Researcher: A glutamate sits on a strand of our target, large ribosomal subunit protein bL21, facing the binder's CDR1 loop.

Target sequence: MYAIIESGGKQYKVQEGSAINVEKLDAEVGTTVEISKVLLVGNDGKVTVGTPVVEGSKVVAKILEHGKAKKVIAFRYKPKKHVRVKKGHRQPYTKIAIESISI

Starting nanobody: QLQLVESGGGLVQPGGSLRLSCEASGFTFSSNIMYWYRQAPGKQRELVAFITARGGTNYADSVKGRFTISRDNAKNTVYLQMNSLRPEDTAIYYCAKPSDPRSGSGFYWGKGTPVTVSS

The predicted pose of the binder on its target:
């Protein structure tokens, strides 16, 4: 069984046992959160698509940590100058454990 | 009363193996997700692995391929098999379960079992 969830304007494919980084959530580490924006559930080869959400479904998650992603070095090509431009970027995130998916 | 009792820690050489156990009581073990955390000296506790009630598993990147979490619901026990141990795995290893969401607290923690990886 898997679900497509929406959190912070982004979508994530998850299953029980996933740990994923989502857009930062305003909850303390160790808090259990329920994600009700479940857009799709795949179970035993059947796909249920939400209109806009799958009614009666829920994803229970645990807040594992808050942080910023590691620096990402961005390169861009400058054909005439052969220049590499490095730019640091760190996206705020919340790591969550997917404890259960219920329908 | 709720209890989590870890065992199986000790001193081991690099490249060695240990199997940690956490025996649980005072709650319905088979319906609960179980976690292993560790805390090295001077550092914060960090997640090592977890196993869901339905057997879904997850591992920290630093232990993937070396550690295996498992559970035996008949014995109310969660295990951590640790292979290819490295000095950086030296820590106190804690078993944990989620607390009641309505209480607002995060985890119930065991007492921990120390693991030292040193030549």
């Amino acid at each position: 069984m898997y679900a497509i969830i929406e959190s912070g304007g982004k979508q994530y494919k998850v299953q029980e046992g996933s740990a994923i980084n989502v857009e930062k959530l305003d909850a303390e580490v160790g808090t259990t959160v329920e994600i009700s924006k479940v857009l799709l559930v795949g179970n035993d080869g059947k796909v249920t698509v939400g209109t806009p959400v799958v009614e009666g479904s829920k994803v229970v998650a645990k807040i594992l940590e808050h942080g910023k992603a590691k620096k990402v070095i961005a390169f861009r090509y400058k054909p005439k100058k052969h220049v590499r431009v490095k730019k640091g970027h760190r996206q705020p995130y919340t790591k969550i454990a997917i404890e259960s998916i219920s329908i | 009363q709720l209890q989590l009792v870890e065992s199986g820690g000790g001193l081991v050489q690099p490249g060695g193996s240990l199997r940690l156990s956490c025996e649980a009581s005072g709650f319905t073990f088979s319906s609960n997700i179980m976690y292993w955390y560790r805390q090295a000296p001077g550092k914060q506790r960090e997640l090592v692995a977890f196993i869901t009630a339905r057997g879904g598993t997850n591992y920290a990147d630093s232990v993937k391929g070396r550690f295996t979490i498992s559970r035996d619901n008949a014995k109310n026990t969660v295990y951590l098999q640790m292979n290819s141990l490295r000095p950086e795995d030296t820590a106190i290893y804690y078993c944990a379960k989620p607390s009641d969401p309505r209480s607002g607290s995060g985890f119930y923690w065991g007492k921990g079992t120390p693991v030292t990886v040193s030549s």

Modeller: All structures and binding effects here are inferred by computation, not observed. Changes are always in the binder, and numbering is sequential along each chain, with no antibody scheme.

Researcher: The first step combines Y35I and N58R. Tyr35 hydrogen-bonds to that glutamate, target Glu99, and Asn58 in CDR2 to the backbone of target Gly17. Is the variant stronger or weaker than the start?

Modeller: Far weaker, as predicted, with no reliable pose. Losing either hydrogen bond could be responsible. The start remains the current lead.

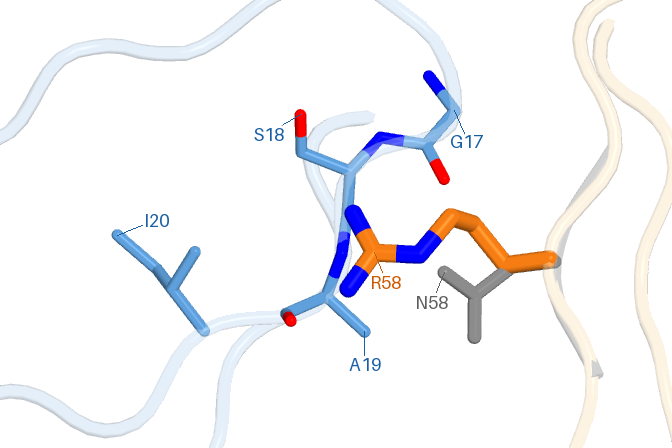
N58R overlaid on the earlier pose near target Gly17 and Ala19, with the old side chain gray, the new one orange and target residues blue. Dashes in these pictures mark polar contacts in a single prediction; the discussion ignores those that don't recur across predictions.

Researcher: What is expected of Y35N with T57I? Tyr35 bonds to target Glu99, while Thr57 in CDR2 grazes target Gly17.

Modeller: Likely impaired binding, and the pose is uncertain. Asparagine may be too short to reach the glutamate, though T57I could contribute.

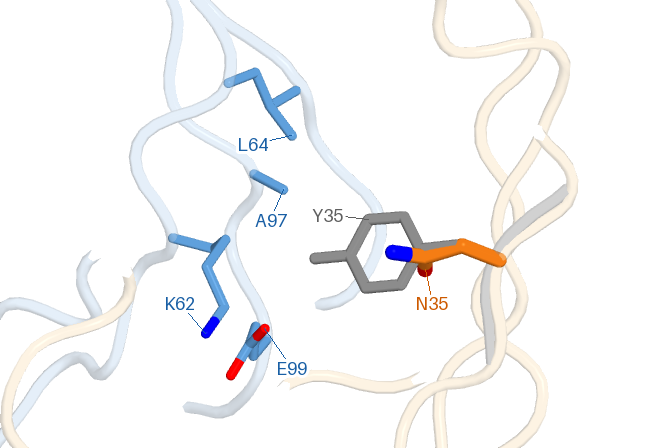
Y35N overlaid on the earlier pose near target Lys62 and Glu99.

Researcher: Thr52 in CDR2 brushes target Glu16, Gly17, Ile98 and Glu99, and Pro98 in CDR3 rests against target Lys62. Does T52Y with P98W weaken or strengthen the grip?

Modeller: It greatly weakens the predicted grip, leaving no dependable pose. Either large ring might crowd the interface.

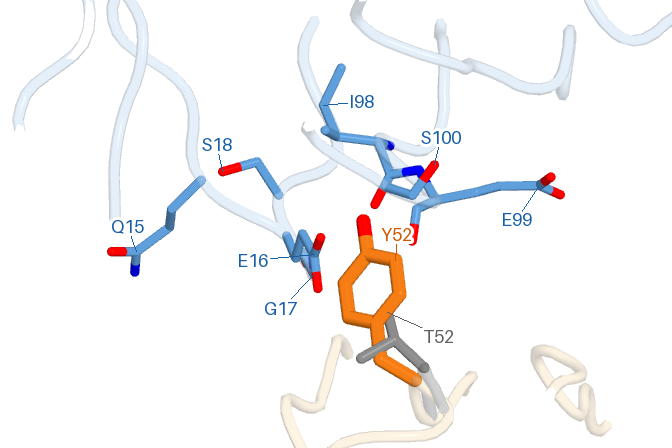
T52Y overlaid on the earlier pose near target Glu16, Gly17 and Glu99.

Researcher: Suppose I33A trims the CDR1 isoleucine lying against target Glu99. Is binding predicted to drop?

Modeller: No, it is predicted to rise sharply, making this the current lead. Ala33 still meets that glutamate, and its smaller size probably lets the surfaces settle together.

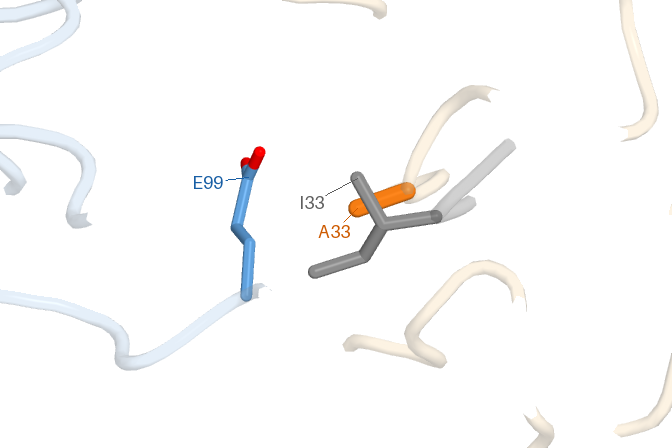
I33A beside target Glu99.

Researcher: A33R replaces that alanine against target Glu99. Stronger or weaker than the current lead?

Modeller: Much weaker in the prediction, with no convincing pose. Arginine complements the charge but probably lacks room.

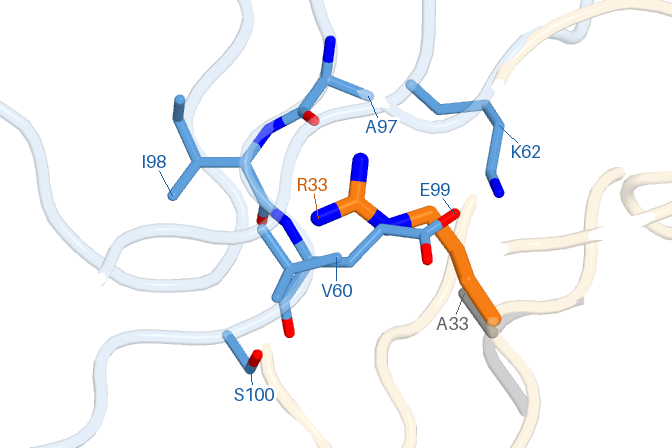
A33R overlaid on the earlier pose near target Lys62 and Glu99.

Researcher: Thr52 now sits against target Glu16 and Glu99, and Asn58 still bonds to target Gly17. What should T52N with N58S do?

Modeller: Likely impair binding severely. The pose is unresolved. Asparagine may fit poorly at 52, or serine may fall short of the target backbone; this step cannot separate them.

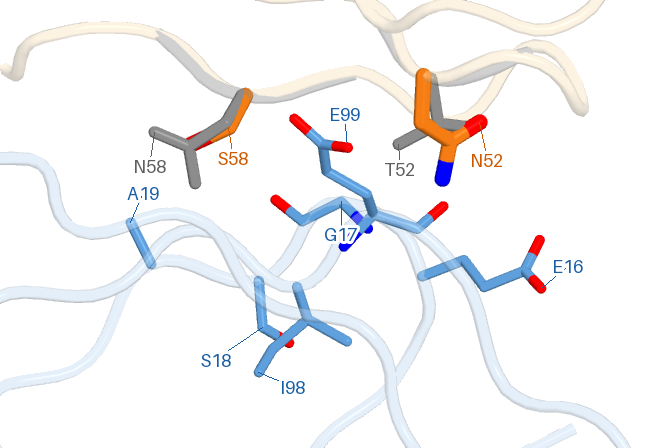
T52N and N58S overlaid on the earlier pose near target Glu16, Gly17 and Glu99.

Researcher: N58L alone replaces the amide bonded to target Gly17. Does the grip tighten or loosen?

Modeller: The modelled grip loosens greatly. Leu58 lies against target Ala19, while binder Tyr35 and Pro101 gain contact with target Lys62 and Glu34, respectively. That packing apparently cannot replace the hydrogen bond.

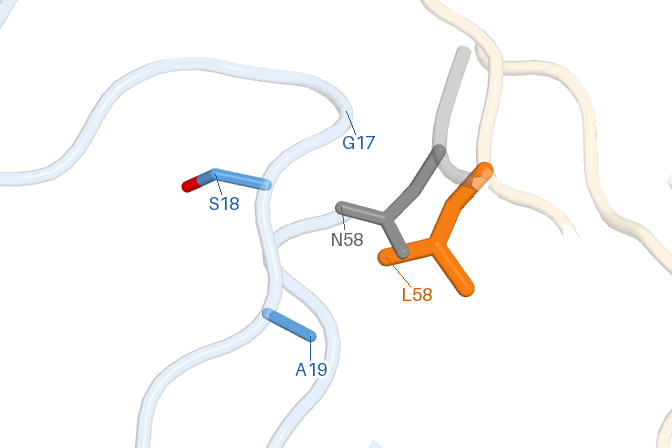
N58L beside target Gly17, Ser18 and Ala19.

Researcher: Gly106 in CDR3 now skims target Val29 and Gly30. With G106A, is binding predicted to drop?

Modeller: No, it is predicted to stay about level. Ala106 rests on target Gly30 without evident benefit, so the current lead keeps glycine.

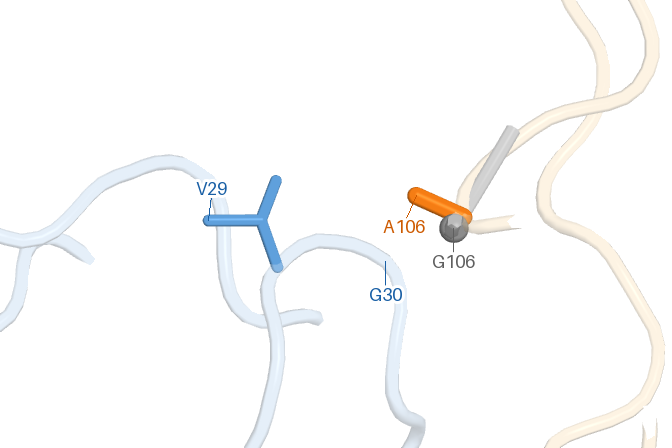
G106A beside target Val29 and Gly30.

Researcher: And G106E, at that same glancing contact: stronger or weaker?

Modeller: Far weaker by computation, with no trustworthy pose. A spot that accepts a methyl group may not accommodate a longer, charged side chain.

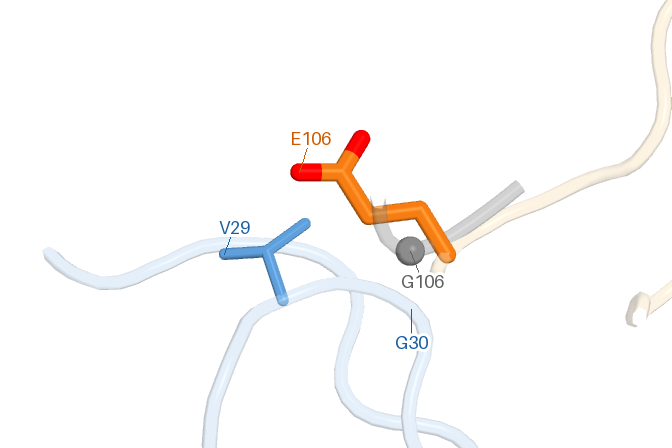
G106E beside target Val29 and Gly30.

Researcher: What is expected when T52H replaces the threonine against target Glu16 and Glu99?

Modeller: Likely a large loss of binding. No clear pose emerges, but the ring is plausibly too bulky, as tyrosine may be in the paired change.

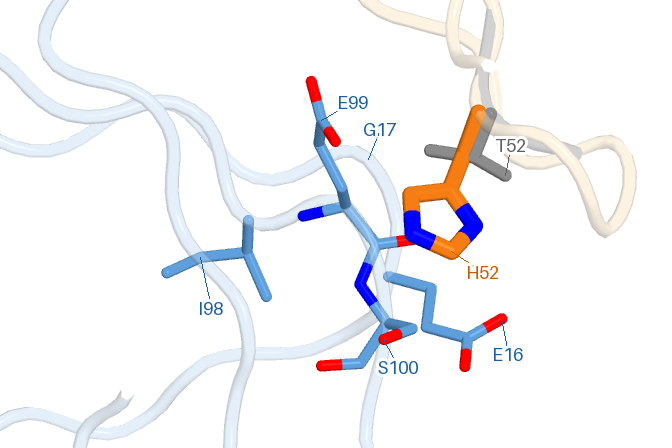
T52H overlaid on the earlier pose near target Glu16, Gly17 and Glu99.

Researcher: Arg54 in CDR2 lies against target Glu16 in a salt bridge, and binder Ser99 in CDR3 grazes target Gly30. Does R54H with S99T weaken or strengthen the grip?

Modeller: It weakens the predicted grip. His54 hydrogen-bonds to target Glu16, and Thr99 brushes target Gly30 and Lys62. Histidine is mostly neutral, so the lost salt bridge is a plausible cause, though neither change is isolated.

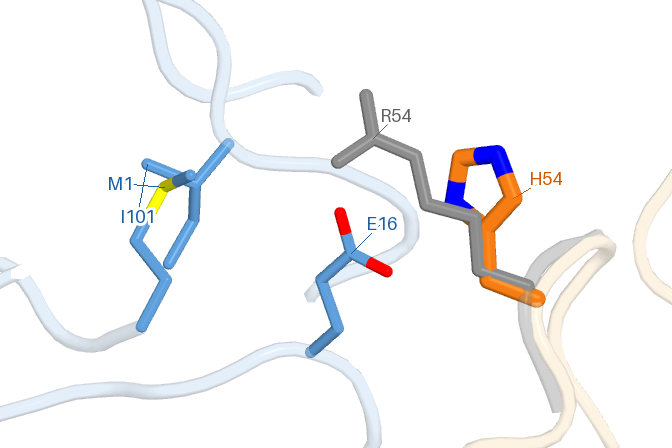
R54H near target Met1, Glu16 and Ile101.

Researcher: Take S105V, at a CDR3 serine with no stable target contact. Is binding predicted to fall?

Modeller: No, it is expected to hold roughly steady. Valine finds no lasting contact either, which probably explains why. Serine stays.

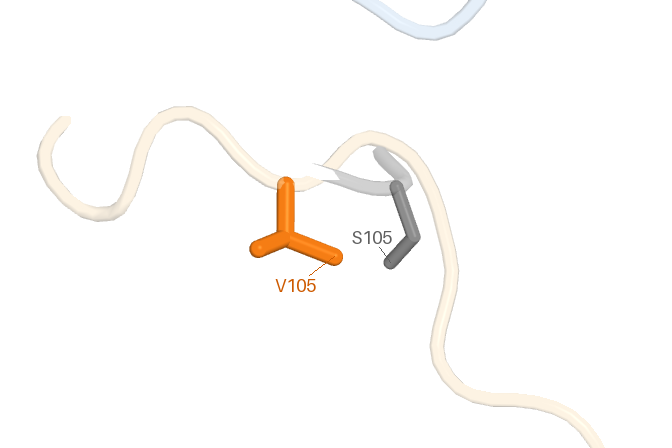
S105V with the old binder overlaid on the new pose and no target residue close enough to draw.

Researcher: Y35V alone replaces the tyrosine bonded to target Glu99. A stronger binder or a weaker one?

Modeller: A much weaker one is predicted, without a reliable pose. Valine lacks both reach and a hydroxyl, suggesting that the ring, its hydrogen bond or both matter.

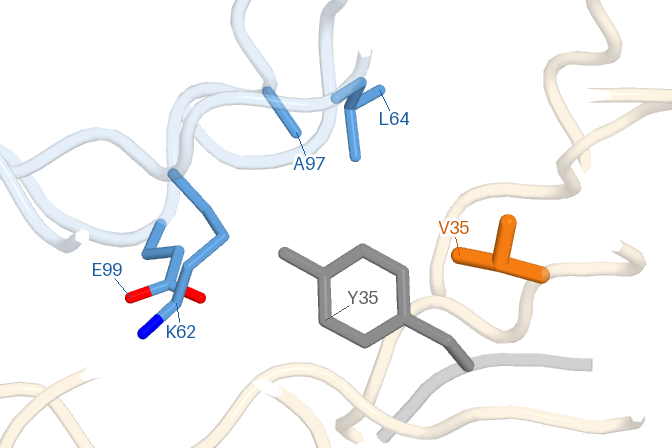
Y35V near target Lys62, Leu64 and Glu99.

Researcher: What about Y35L with F50W? Tyr35 bonds to target Glu99, and Phe50 in CDR2 covers target Gly17 and Ala97.

Modeller: Binding is likely much impaired, and the placement is uncertain. Leucine cannot make tyrosine's hydrogen bond, which might alone account for this, so tryptophan's effect is unknown.

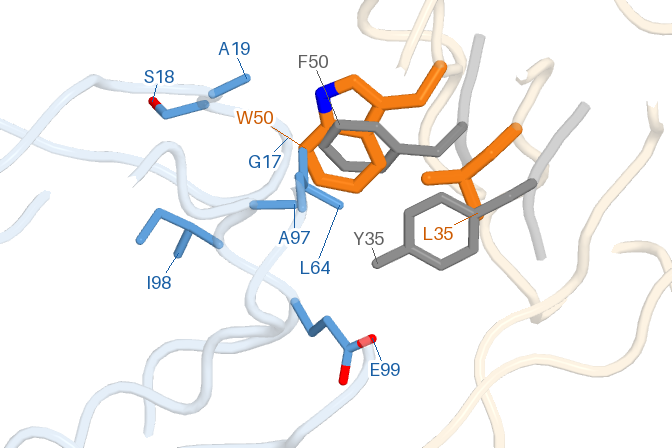
F50W and Y35L near target Gly17, Ala97 and Glu99.

Researcher: D100S and S103P alter CDR3 residues that have no steady hold on the target. Does the grip weaken or strengthen?

Modeller: The predicted grip strengthens, and both changes join I33A in the current lead. Binder Ser100 grazes target Thr32, and Pro103 rests on target Glu34. Ser105 now hydrogen-bonds to target Thr32 through both backbone and side chain, while Tyr35 gains packing against target Lys62. Proline may steady the loop, and removing aspartate may ease repulsion near target Glu34, but neither can be credited alone.

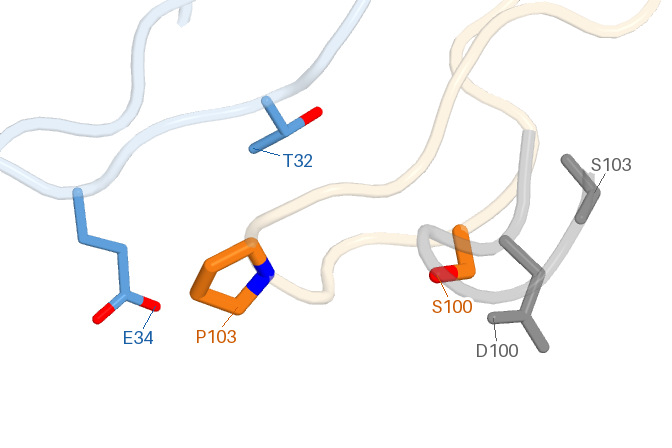
S103P and D100S near target Thr32 and Glu34, with the old binder overlaid on the new pose.

Researcher: Assume N58D replaces the asparagine bonded to the backbone of target Gly17. Is binding predicted to drop?

Modeller: Yes, it is predicted to drop steeply. Asp58 meets target Ser18 and Ala19, bonding to the latter's backbone. Binder Tyr35, Phe50 and Pro98 gain contact with target Leu64, Ala19 and Lys62, respectively. However, Tyr35 loses its packing against target Glu99, as do Thr52 and Arg54 against target Glu16. Aspartate lacks asparagine's hydrogen-bond donor, so it may pull the binder into a poorer position.

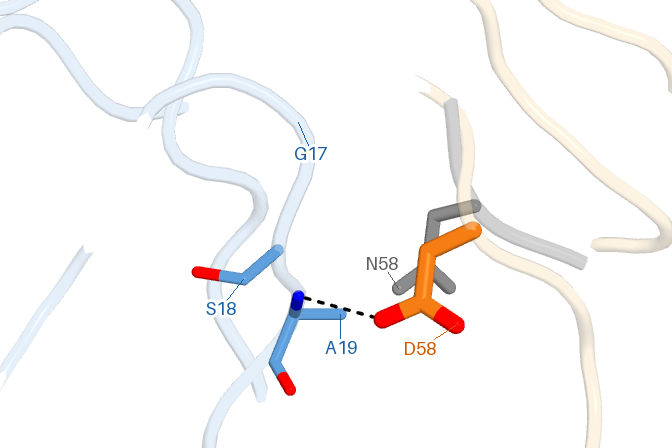
N58D beside target Gly17, Ser18 and Ala19.

Researcher: Which design ranks best overall?

Modeller: The one carrying I33A, D100S and S103P. It is predicted to bind far better than the start, with a confidently modelled interface.

Its sequence: QLQLVESGGGLVQPGGSLRLSCEASGFTFSSNAMYWYRQAPGKQRELVAFITARGGTNYADSVKGRFTISRDNAKNTVYLQMNSLRPEDTAIYYCAKPSSPRPGSGFYWGKGTPVTVSS

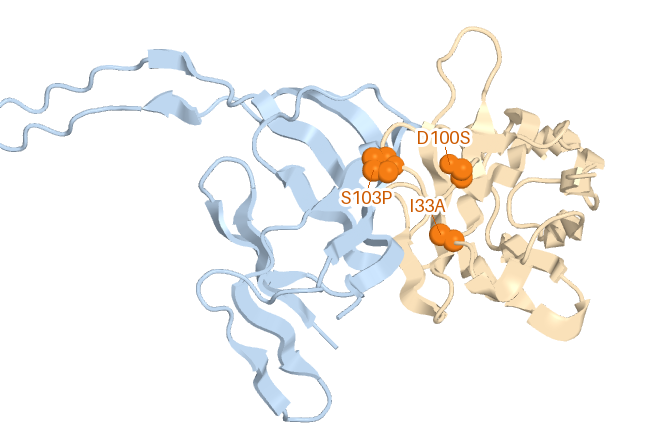
The final complex, with the target pale blue, the binder pale orange and side chains that differ from the start as orange spheres.

Researcher: What does this target want from a binder?

Modeller: Around target Glu99, the predictions favor a small Ala33, a hydrogen-bonding Tyr35 and a compact Thr52. They favor Asn58's neutral amide at the backbone of target Gly17 and, less certainly, Arg54's positive charge at target Glu16. Framework Leu47 and CDR2 Phe50 supply hydrophobic contact with target Leu64 and Ala97, respectively, though no step isolates their value.

In CDR3, they favor Ser100 together with Pro103. In that loop, Gly104 and Ser105 pair with the backbone of target Thr32, the Ser105 and Gly106 backbones bond to target Lys62, and Phe107 lies against target Gly30 and Lys62.

They disfavor bulk at binder positions 33 and 52, glutamate at 106, and giving up Tyr35 or Asn58, even when a replacement brings new contacts elsewhere.